Editing a nanobody against a molybdopterin synthase sulfur carrier subunit

The target is the molybdopterin synthase sulfur carrier subunit from Pseudidiomarina: MVKVKFFAALRERLNCAELTLDCGPNETLATLRARLVDLHPSWQTELHDKDVLCAKNFSFCGWQDRVSAGDELAFFPPVTGG

The starting nanobody, with both chains numbered sequentially and no antibody scheme applied: QVQLQESGGGLVQAGGSLRLSCAASGTISSINISGWYRQAPGKERELVAGIDSDGDTKYADSVKGRFTISRDNAKNTVYLQMNSLKPEDTAVYYCAVMAPRSSGRAGPEEYWGQGTQVTVSS

A model of the two together, with the target as the first chain:
């Protein structure tokens, strides 16, 4: 299981602060982001169409970084406000 | 523009305590993740403790039960209380925060302090 949190205006626009998701084999931040949109099609504008920053286990990460069970992921917008 | 000011480091005997402070300045409306990291000579920088805007924390196994991270939102300050210090805790300690840029320019923003030396003598 992987914990996913959304921060700042992203939390408000998704109306979701956090969720838990199973970790697939060879999961990356990018594949997980895509799976979130598959599960929540209404999130496409915020998570697919817009730029989003990510962190893994309290450190900035890239979209091609691997995700493992037990990881905590954070997504937030690249600019404040909006 | 976010600037971080660390304080509270120094020399302490084993078993002693120190409290590190990291004050963030500038317009800070969206610090979402902050933490303390350390780097000993010849080693890579490692996470010591992290805290997010919800108050959730994560600690390195080597410091669990001895160190406590906390945040004062009114002062935009992150603290690290270090108890039962060991010589192995000797390192430069860095404060870092993760926040979006206040400008419209895209890209991740990770802000770091200059570091504060913690030395634990036996």
């Amino acid at each position: 299981m992987v914990k996913v949190k959304f921060f700042a205006a992203l939390r408000e626009r998704l109306n979701c602060a956090e969720l838990t998701l199973d970790c697939g084999p060879n999961e990356t931040l990018a594949t997980l982001r895509a799976r979130l949109v598959d599960l929540h099609p209404s999130w496409q504008t915020e998570l697919h169409d817009k730029d989003v920053l990510c962190a893994k286990n309290f450190s900035f990460c890239g979209w091609q970084d691997r995700v493992s069970a037990g990881d905590e992921l954070a997504f937030f917008p690249p600019v404040t406000g909006g | 523009q976010v600037q971080l000011q660390e304080s509270g480091g120094g020399l302490v005997q084993a078993g002693g305590s120190l409290r590190l402070s990291c004050a963030a300045s500038g317009t800070i409306s969206s610090i979402n993740i902050s933490g303390w990291y350390r780097q000993a000579p010849g080693k890579e920088r490692e996470l010591v403790a992290g805290i997010d805007s919800d108050g959730d924390t994560k600690y390195a196994d080597s410091v669990k039960g001895r160190f406590t991270i906390s945040r004062d939102n009114a002062k935009n300050t992150v603290y690290l209380q270090m108890n039962s210090l060991k010589p192995e805790d000797t390192a430069v300690y860095y404060c870092a925060v993760m926040a979006p840029r206040s400008s419209g320019r895209a890209g991740p923003e990770e802000y770091w302090g200059q570091g504060t030396q913690v030395t634990v003598s036996s």

All structures and binding outcomes here are computed predictions, and none rests on a measurement.

1. N32S+G50S+E109R ranks far lower than the starting design, which remains the current lead. In that design, CDR1 residue Asn32 rests against the target's Phe7, Gly50 in CDR2 grazes target Phe58, and Glu109 in CDR3 lies near target Leu53 and Phe60. The candidate cannot be placed reliably on the target, so the loss cannot be traced to any one edit.

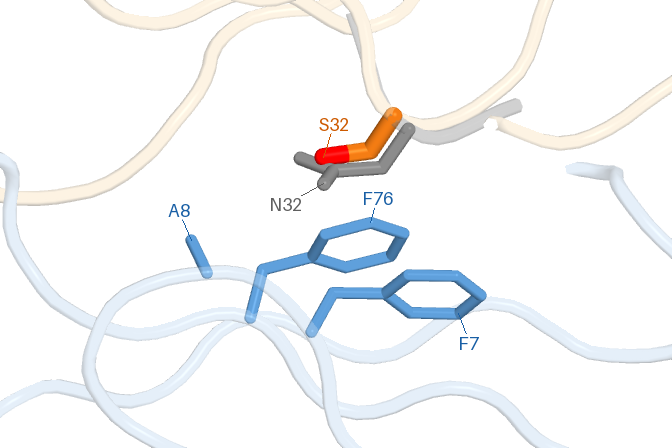
N32S near target Phe7, Ala8 and Phe76, with the old side chain gray, the new one orange and target residues blue. Throughout, dashed lines are the polar contacts of just the one model drawn; a bond that most other predictions lack is treated as absent in the text.

2. N32Y+P108F+E110Q ranks higher and becomes the current lead. Tyr32 keeps the contact with target Phe7 and adds Ala8 and Phe76. In CDR3, Pro108 met only target Leu53 and Phe60, whereas Phe108 also reaches Ala8, Phe76 and Pro77. Gln110 stays against target Phe60 and adds a hydrogen bond to Ser59. Fuller coverage of a nonpolar surface plausibly outweighs the loss of binder Arg101's backbone bond to target Pro78, though the three edits share the credit.

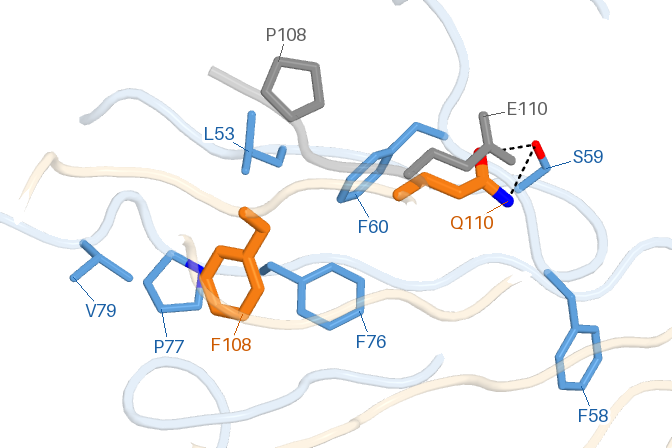
P108F+E110Q, with the old binder overlaid on the new pose, among target Leu53, Phe58, Ser59, Phe60, Phe76, Pro77 and Val79.

3. D52N+S53A+D56N has much lower predicted affinity than the current lead and yields no dependable pose. In the lead's CDR2, Asp52 forms a salt bridge with target Lys5, Asp56 pairs with Lys3 and Lys5, and Ser53 only skims Phe7. Asparagine keeps aspartate's shape but lacks its charge, so lost attraction to the lysines is a likely cause.

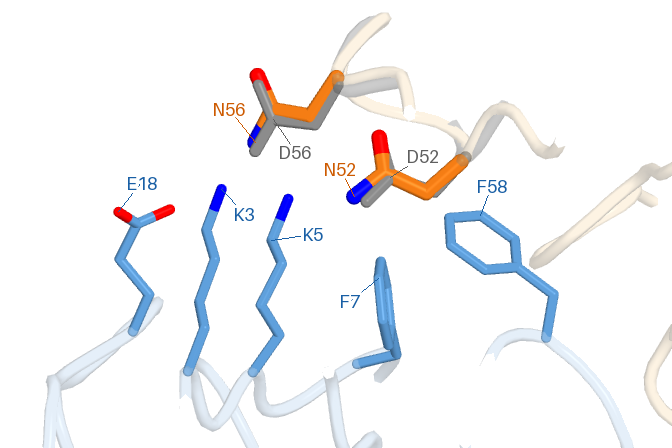
D52N+D56N, overlaid on the earlier design's pose, near target Lys3, Lys5, Phe7, Glu18 and Phe58.

4. G50D+S53V+M98L is predicted to be strongly deleterious, with no trustworthy binding mode. The lead's Met98, in CDR3, nestles among target Ala55, Phe58, Ser59, Phe60 and Phe76, while its Gly50 and Ser53 make only glancing contact. A branched leucine may fit that hollow differently, and Asp50 would put a charge beside target Phe58, but these effects cannot be separated.

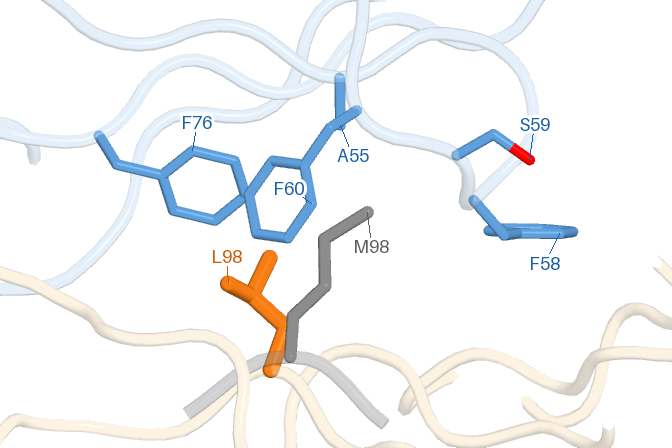
M98L among target Ala55, Phe58, Ser59, Phe60 and Phe76.

5. G50F alone ranks far lower. The binder's Gly50 lies just within reach of target Phe58, and with a phenylalanine there the complex is no longer modelled with confidence. A glycine with little contact can look like an opportunity, but this one probably leaves room that the target's ring needs. Crowding would also fit the earlier serine and aspartate candidates.

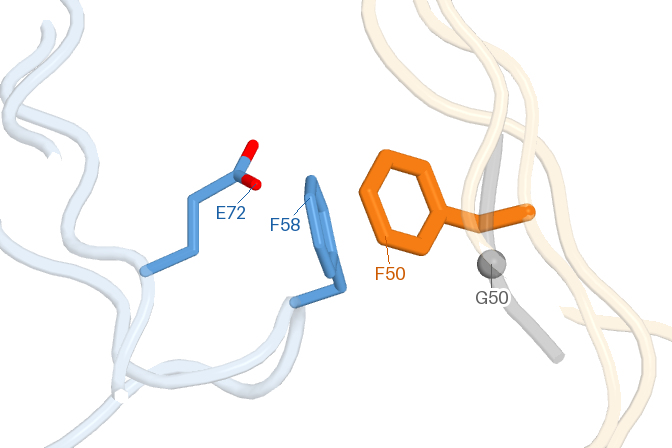
G50F beside target Phe58 and Glu72.

6. Predicted affinity is lower for I51V+T57S+F108G. The CDR2 edits change little: position 51 still grazes target Phe58, and position 57 loses a faint contact with Glu72. Gly108, however, gives up the ring's contacts with target Ala8, Phe76 and Pro77 and only brushes Leu53 and Phe60. Binder Tyr32 also leaves target Phe7 and Ala8, though it gains a hydrogen bond to the Pro77 backbone. The missing ring is the likeliest cause.

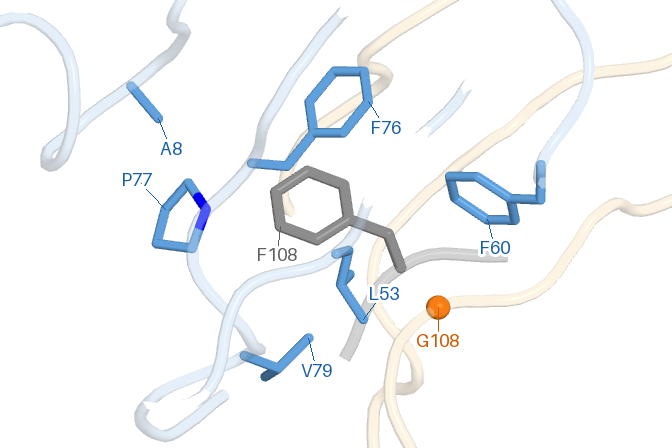
F108G among target Ala8, Leu53, Phe60, Phe76, Pro77 and Val79.

7. D52L is predicted to be deleterious. Leu52 lies against target Phe7 and Phe58 but cannot form aspartate's salt bridge to Lys5. The pose shifts, and the binder's Asp54 and Asp56 lose their bridges to target Arg11 and Lys3, respectively. New hydrogen bonds elsewhere do not compensate, which suggests that Asp52 helps hold the whole acidic loop in place.

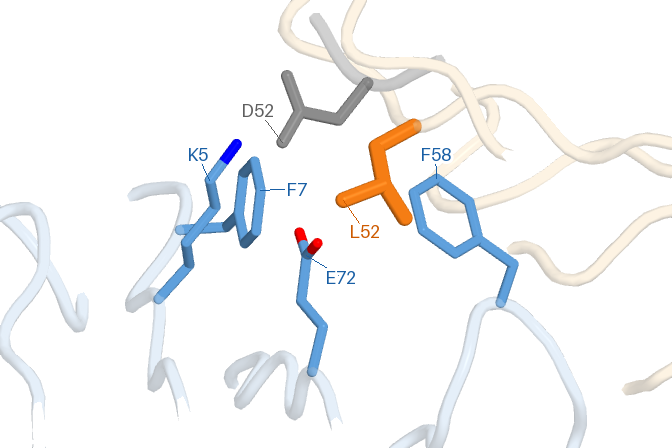
D52L near target Lys5, Phe7, Phe58 and Glu72.

8. G107S is predicted to be neutral, so the current lead stays. In CDR3, Gly107 hardly meets target Val79, whereas serine touches Pro78 and Val79 and hydrogen-bonds to the Pro77 backbone. The added contacts bring no evident gain, perhaps because a new hydrogen bond must first replace one made with water.

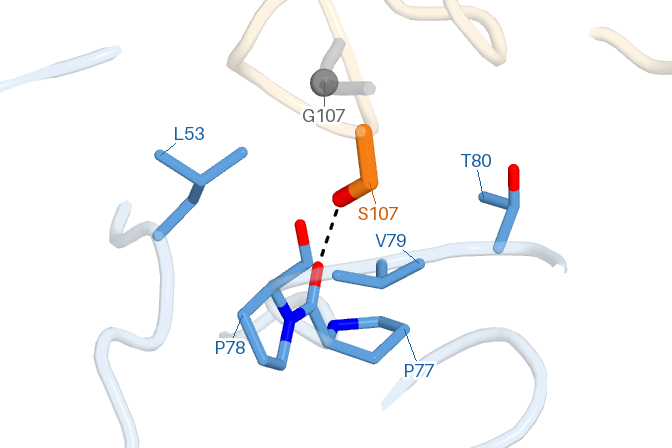
G107S near target Leu53, Pro77, Pro78, Val79 and Thr80.

9. F108L ranks lower. Leucine retains target Leu53, Phe60 and Phe76 but falls short of Ala8 and Pro77, and binder Gln110 loses its hydrogen bond to target Ser59. Being hydrophobic is apparently not enough at this position, where reach toward the target's Pro77 loop seems to matter too.

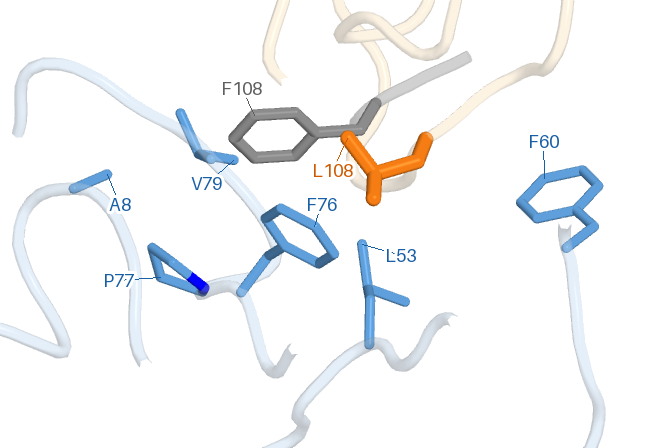
F108L among target Ala8, Leu53, Phe60, Phe76, Pro77 and Val79.

10. With I33M+M98I+A106P, predicted affinity is much higher, and this candidate becomes the current lead. In CDR1, Ile33 touched target Phe58 and Phe76, and the longer, flexible Met33 adds Phe7 and Ala74. Ile98 keeps target Ser59, Phe60 and Phe76 while releasing Ala55 and Phe58. Pro106 settles against target Val79, which alanine only skimmed, and may stiffen CDR3. Binder Phe108 loses target Phe60. A better nonpolar fit is a reasonable explanation, but no single edit can claim the gain.

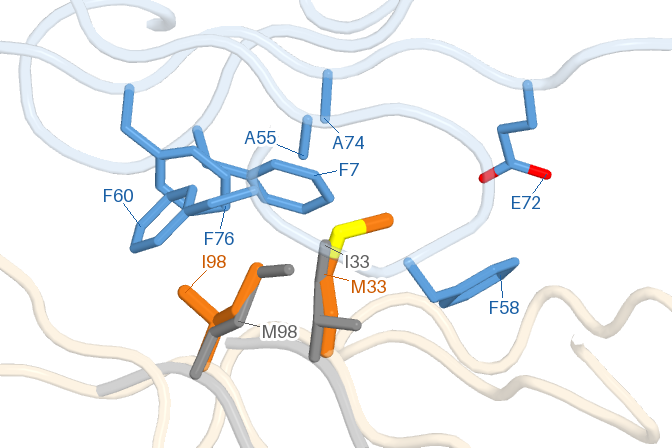
M98I+I33M among target Phe7, Ala55, Phe58, Phe60, Glu72, Ala74 and Phe76.

11. G50A+D52F+F108P ranks far lower, and its placement on the target is uncertain. The candidate adds a methyl group beside target Phe58, removes the charge that pairs with Lys5, and takes away the ring lying against Ala8, Leu53, Phe76, Pro77 and Val79. Each position has already proved sensitive to a single edit, so any or all may contribute.

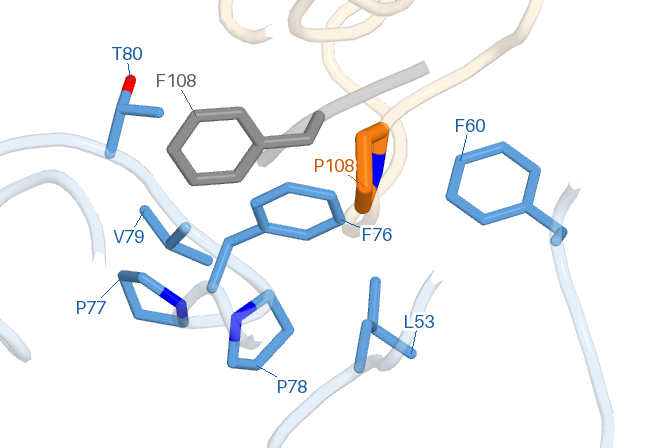
F108P near target Leu53, Phe60, Phe76, Pro77, Pro78, Val79 and Thr80.

12. P106S lowers predicted affinity. Serine trades proline's nonpolar contact with target Val79 for hydrogen bonds to the backbone and side chain of Thr80. These evidently do not make up for the lost contact, or perhaps for the loop rigidity that proline provides.

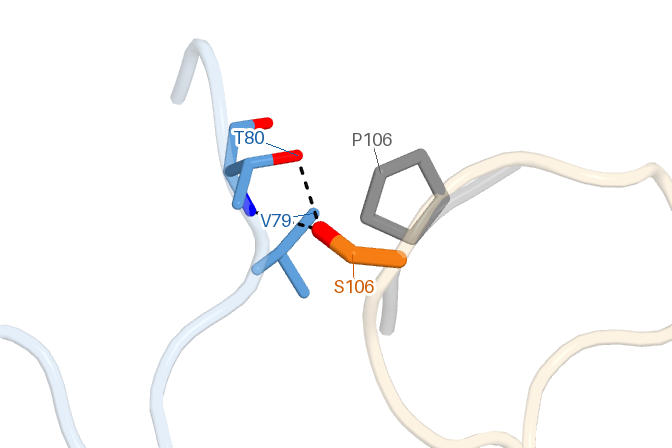
P106S beside target Val79 and Thr80.

13. G107R is predicted to be beneficial and becomes the current lead. Glycine only brushed target Pro78 and Val79, whereas arginine lies against Val79. Its binder neighbors also gain backbone-to-backbone hydrogen bonds, Pro106 with target Thr80 and Phe108 with Pro78. No salt bridge appears, so the benefit may come from arginine's long aliphatic stem and a better aligned loop. Serine, neutral in an earlier lead, also reached Val79, so that contact alone is unlikely to explain the gain.

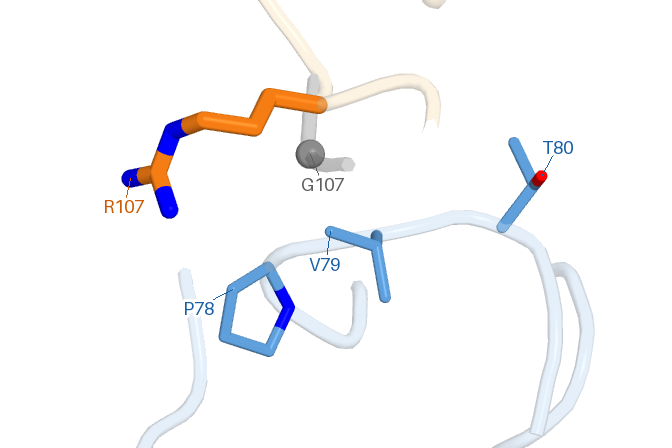
G107R beside target Pro78, Val79 and Thr80.

14. I98L ranks lower than the current lead. Leucine keeps target Phe60 and Phe76 but loses Ser59, which both isoleucine and the original methionine touch. Leucine and isoleucine are isomers that branch at different carbons, so the difference probably reflects shape.

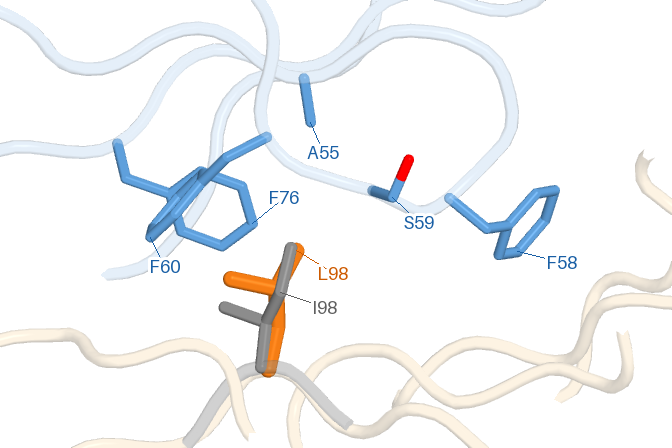
I98L among target Ala55, Phe58, Ser59, Phe60 and Phe76.

15. Y32I+R105P+F108I leaves predicted affinity about unchanged, and the current lead is kept. Ile32 holds target Phe7 and Phe76 but not Ala8, and Pro105 in CDR3 gives up arginine's faint contact with Val79. Ile108 loses target Ala8 and Phe76 yet keeps Pro77, Val79, Thr80 and the backbone bond to Pro78. Aromatic rings thus seem dispensable in this combination, possibly because the hold on the target's loop survives, although the edits could be offsetting one another.

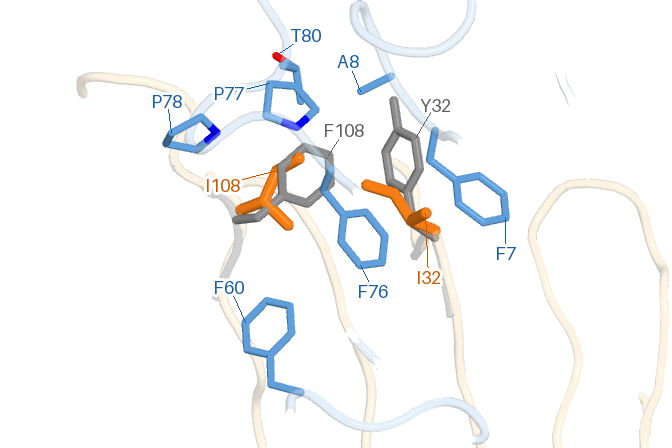
F108I+Y32I near target Phe7, Ala8, Phe60, Phe76, Pro77, Pro78 and Thr80.

16. For D56Y+P106E+Q110V, predicted affinity is far lower and no reliable pose emerges. Tyrosine cannot reproduce Asp56's salt bridges to target Lys3 and Lys5, even though it removes a like charge near Glu18. Glutamate replaces the proline whose backbone bonds to target Thr80, and valine lacks the amide with which Gln110 bonds to Ser59 and the Phe60 backbone. Which loss matters most is unresolved.

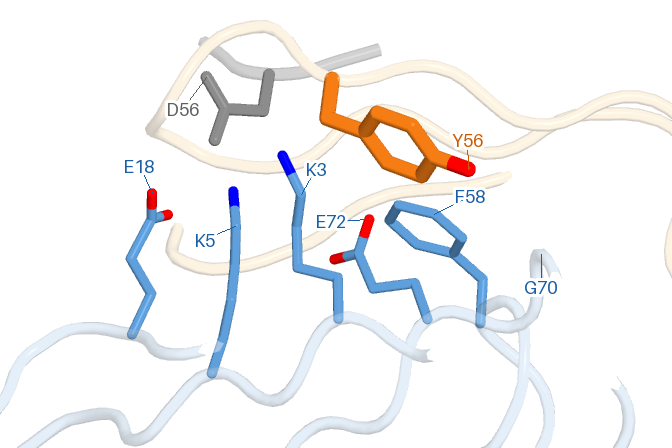
D56Y near target Lys3, Lys5, Glu18, Phe58, Gly70 and Glu72.

The best design overall is candidate 13, which carries N32Y+I33M+M98I+A106P+G107R+P108F+E110Q. It ranks far higher than the start, and its interface is predicted with confidence.

Its sequence is: QVQLQESGGGLVQAGGSLRLSCAASGTISSIYMSGWYRQAPGKERELVAGIDSDGDTKYADSVKGRFTISRDNAKNTVYLQMNSLKPEDTAVYYCAVIAPRSSGRPRFEQYWGQGTQVTVSS

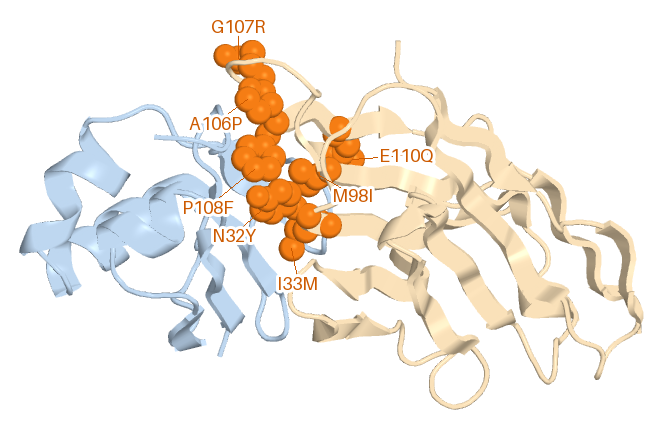
The final complex, with the target pale blue, the binder pale orange and side chains that differ from the start as orange spheres.

Against this target, the predictions favor close nonpolar coverage of Phe7, Phe58, Phe60 and Phe76. The binder supplies it with Tyr32, Met33, Ile98 and Phe108, supported by framework Tyr37 and Leu47 around target Asn57 and Phe58, and by Gln110 bonding to Ser59. Shape counts as well as hydrophobicity: leucine ranks lower at both 98 and 108, while isoleucine at 32 and 108 is tolerated in one combination.

The target's Lys3, Lys5 and Arg11 call for negative charge, provided by binder Asp52, Asp54 and Asp56, with the most direct evidence at 52. Along the target's loop from Pro77 to Thr80, the predictions favor binder Pro106 and Arg107, with backbone pairing on either side of the arginine. They argue against enlarging binder Gly50, neutralizing the CDR2 aspartates, shrinking position 108, or giving up a snug nonpolar contact merely to add hydrogen bonds.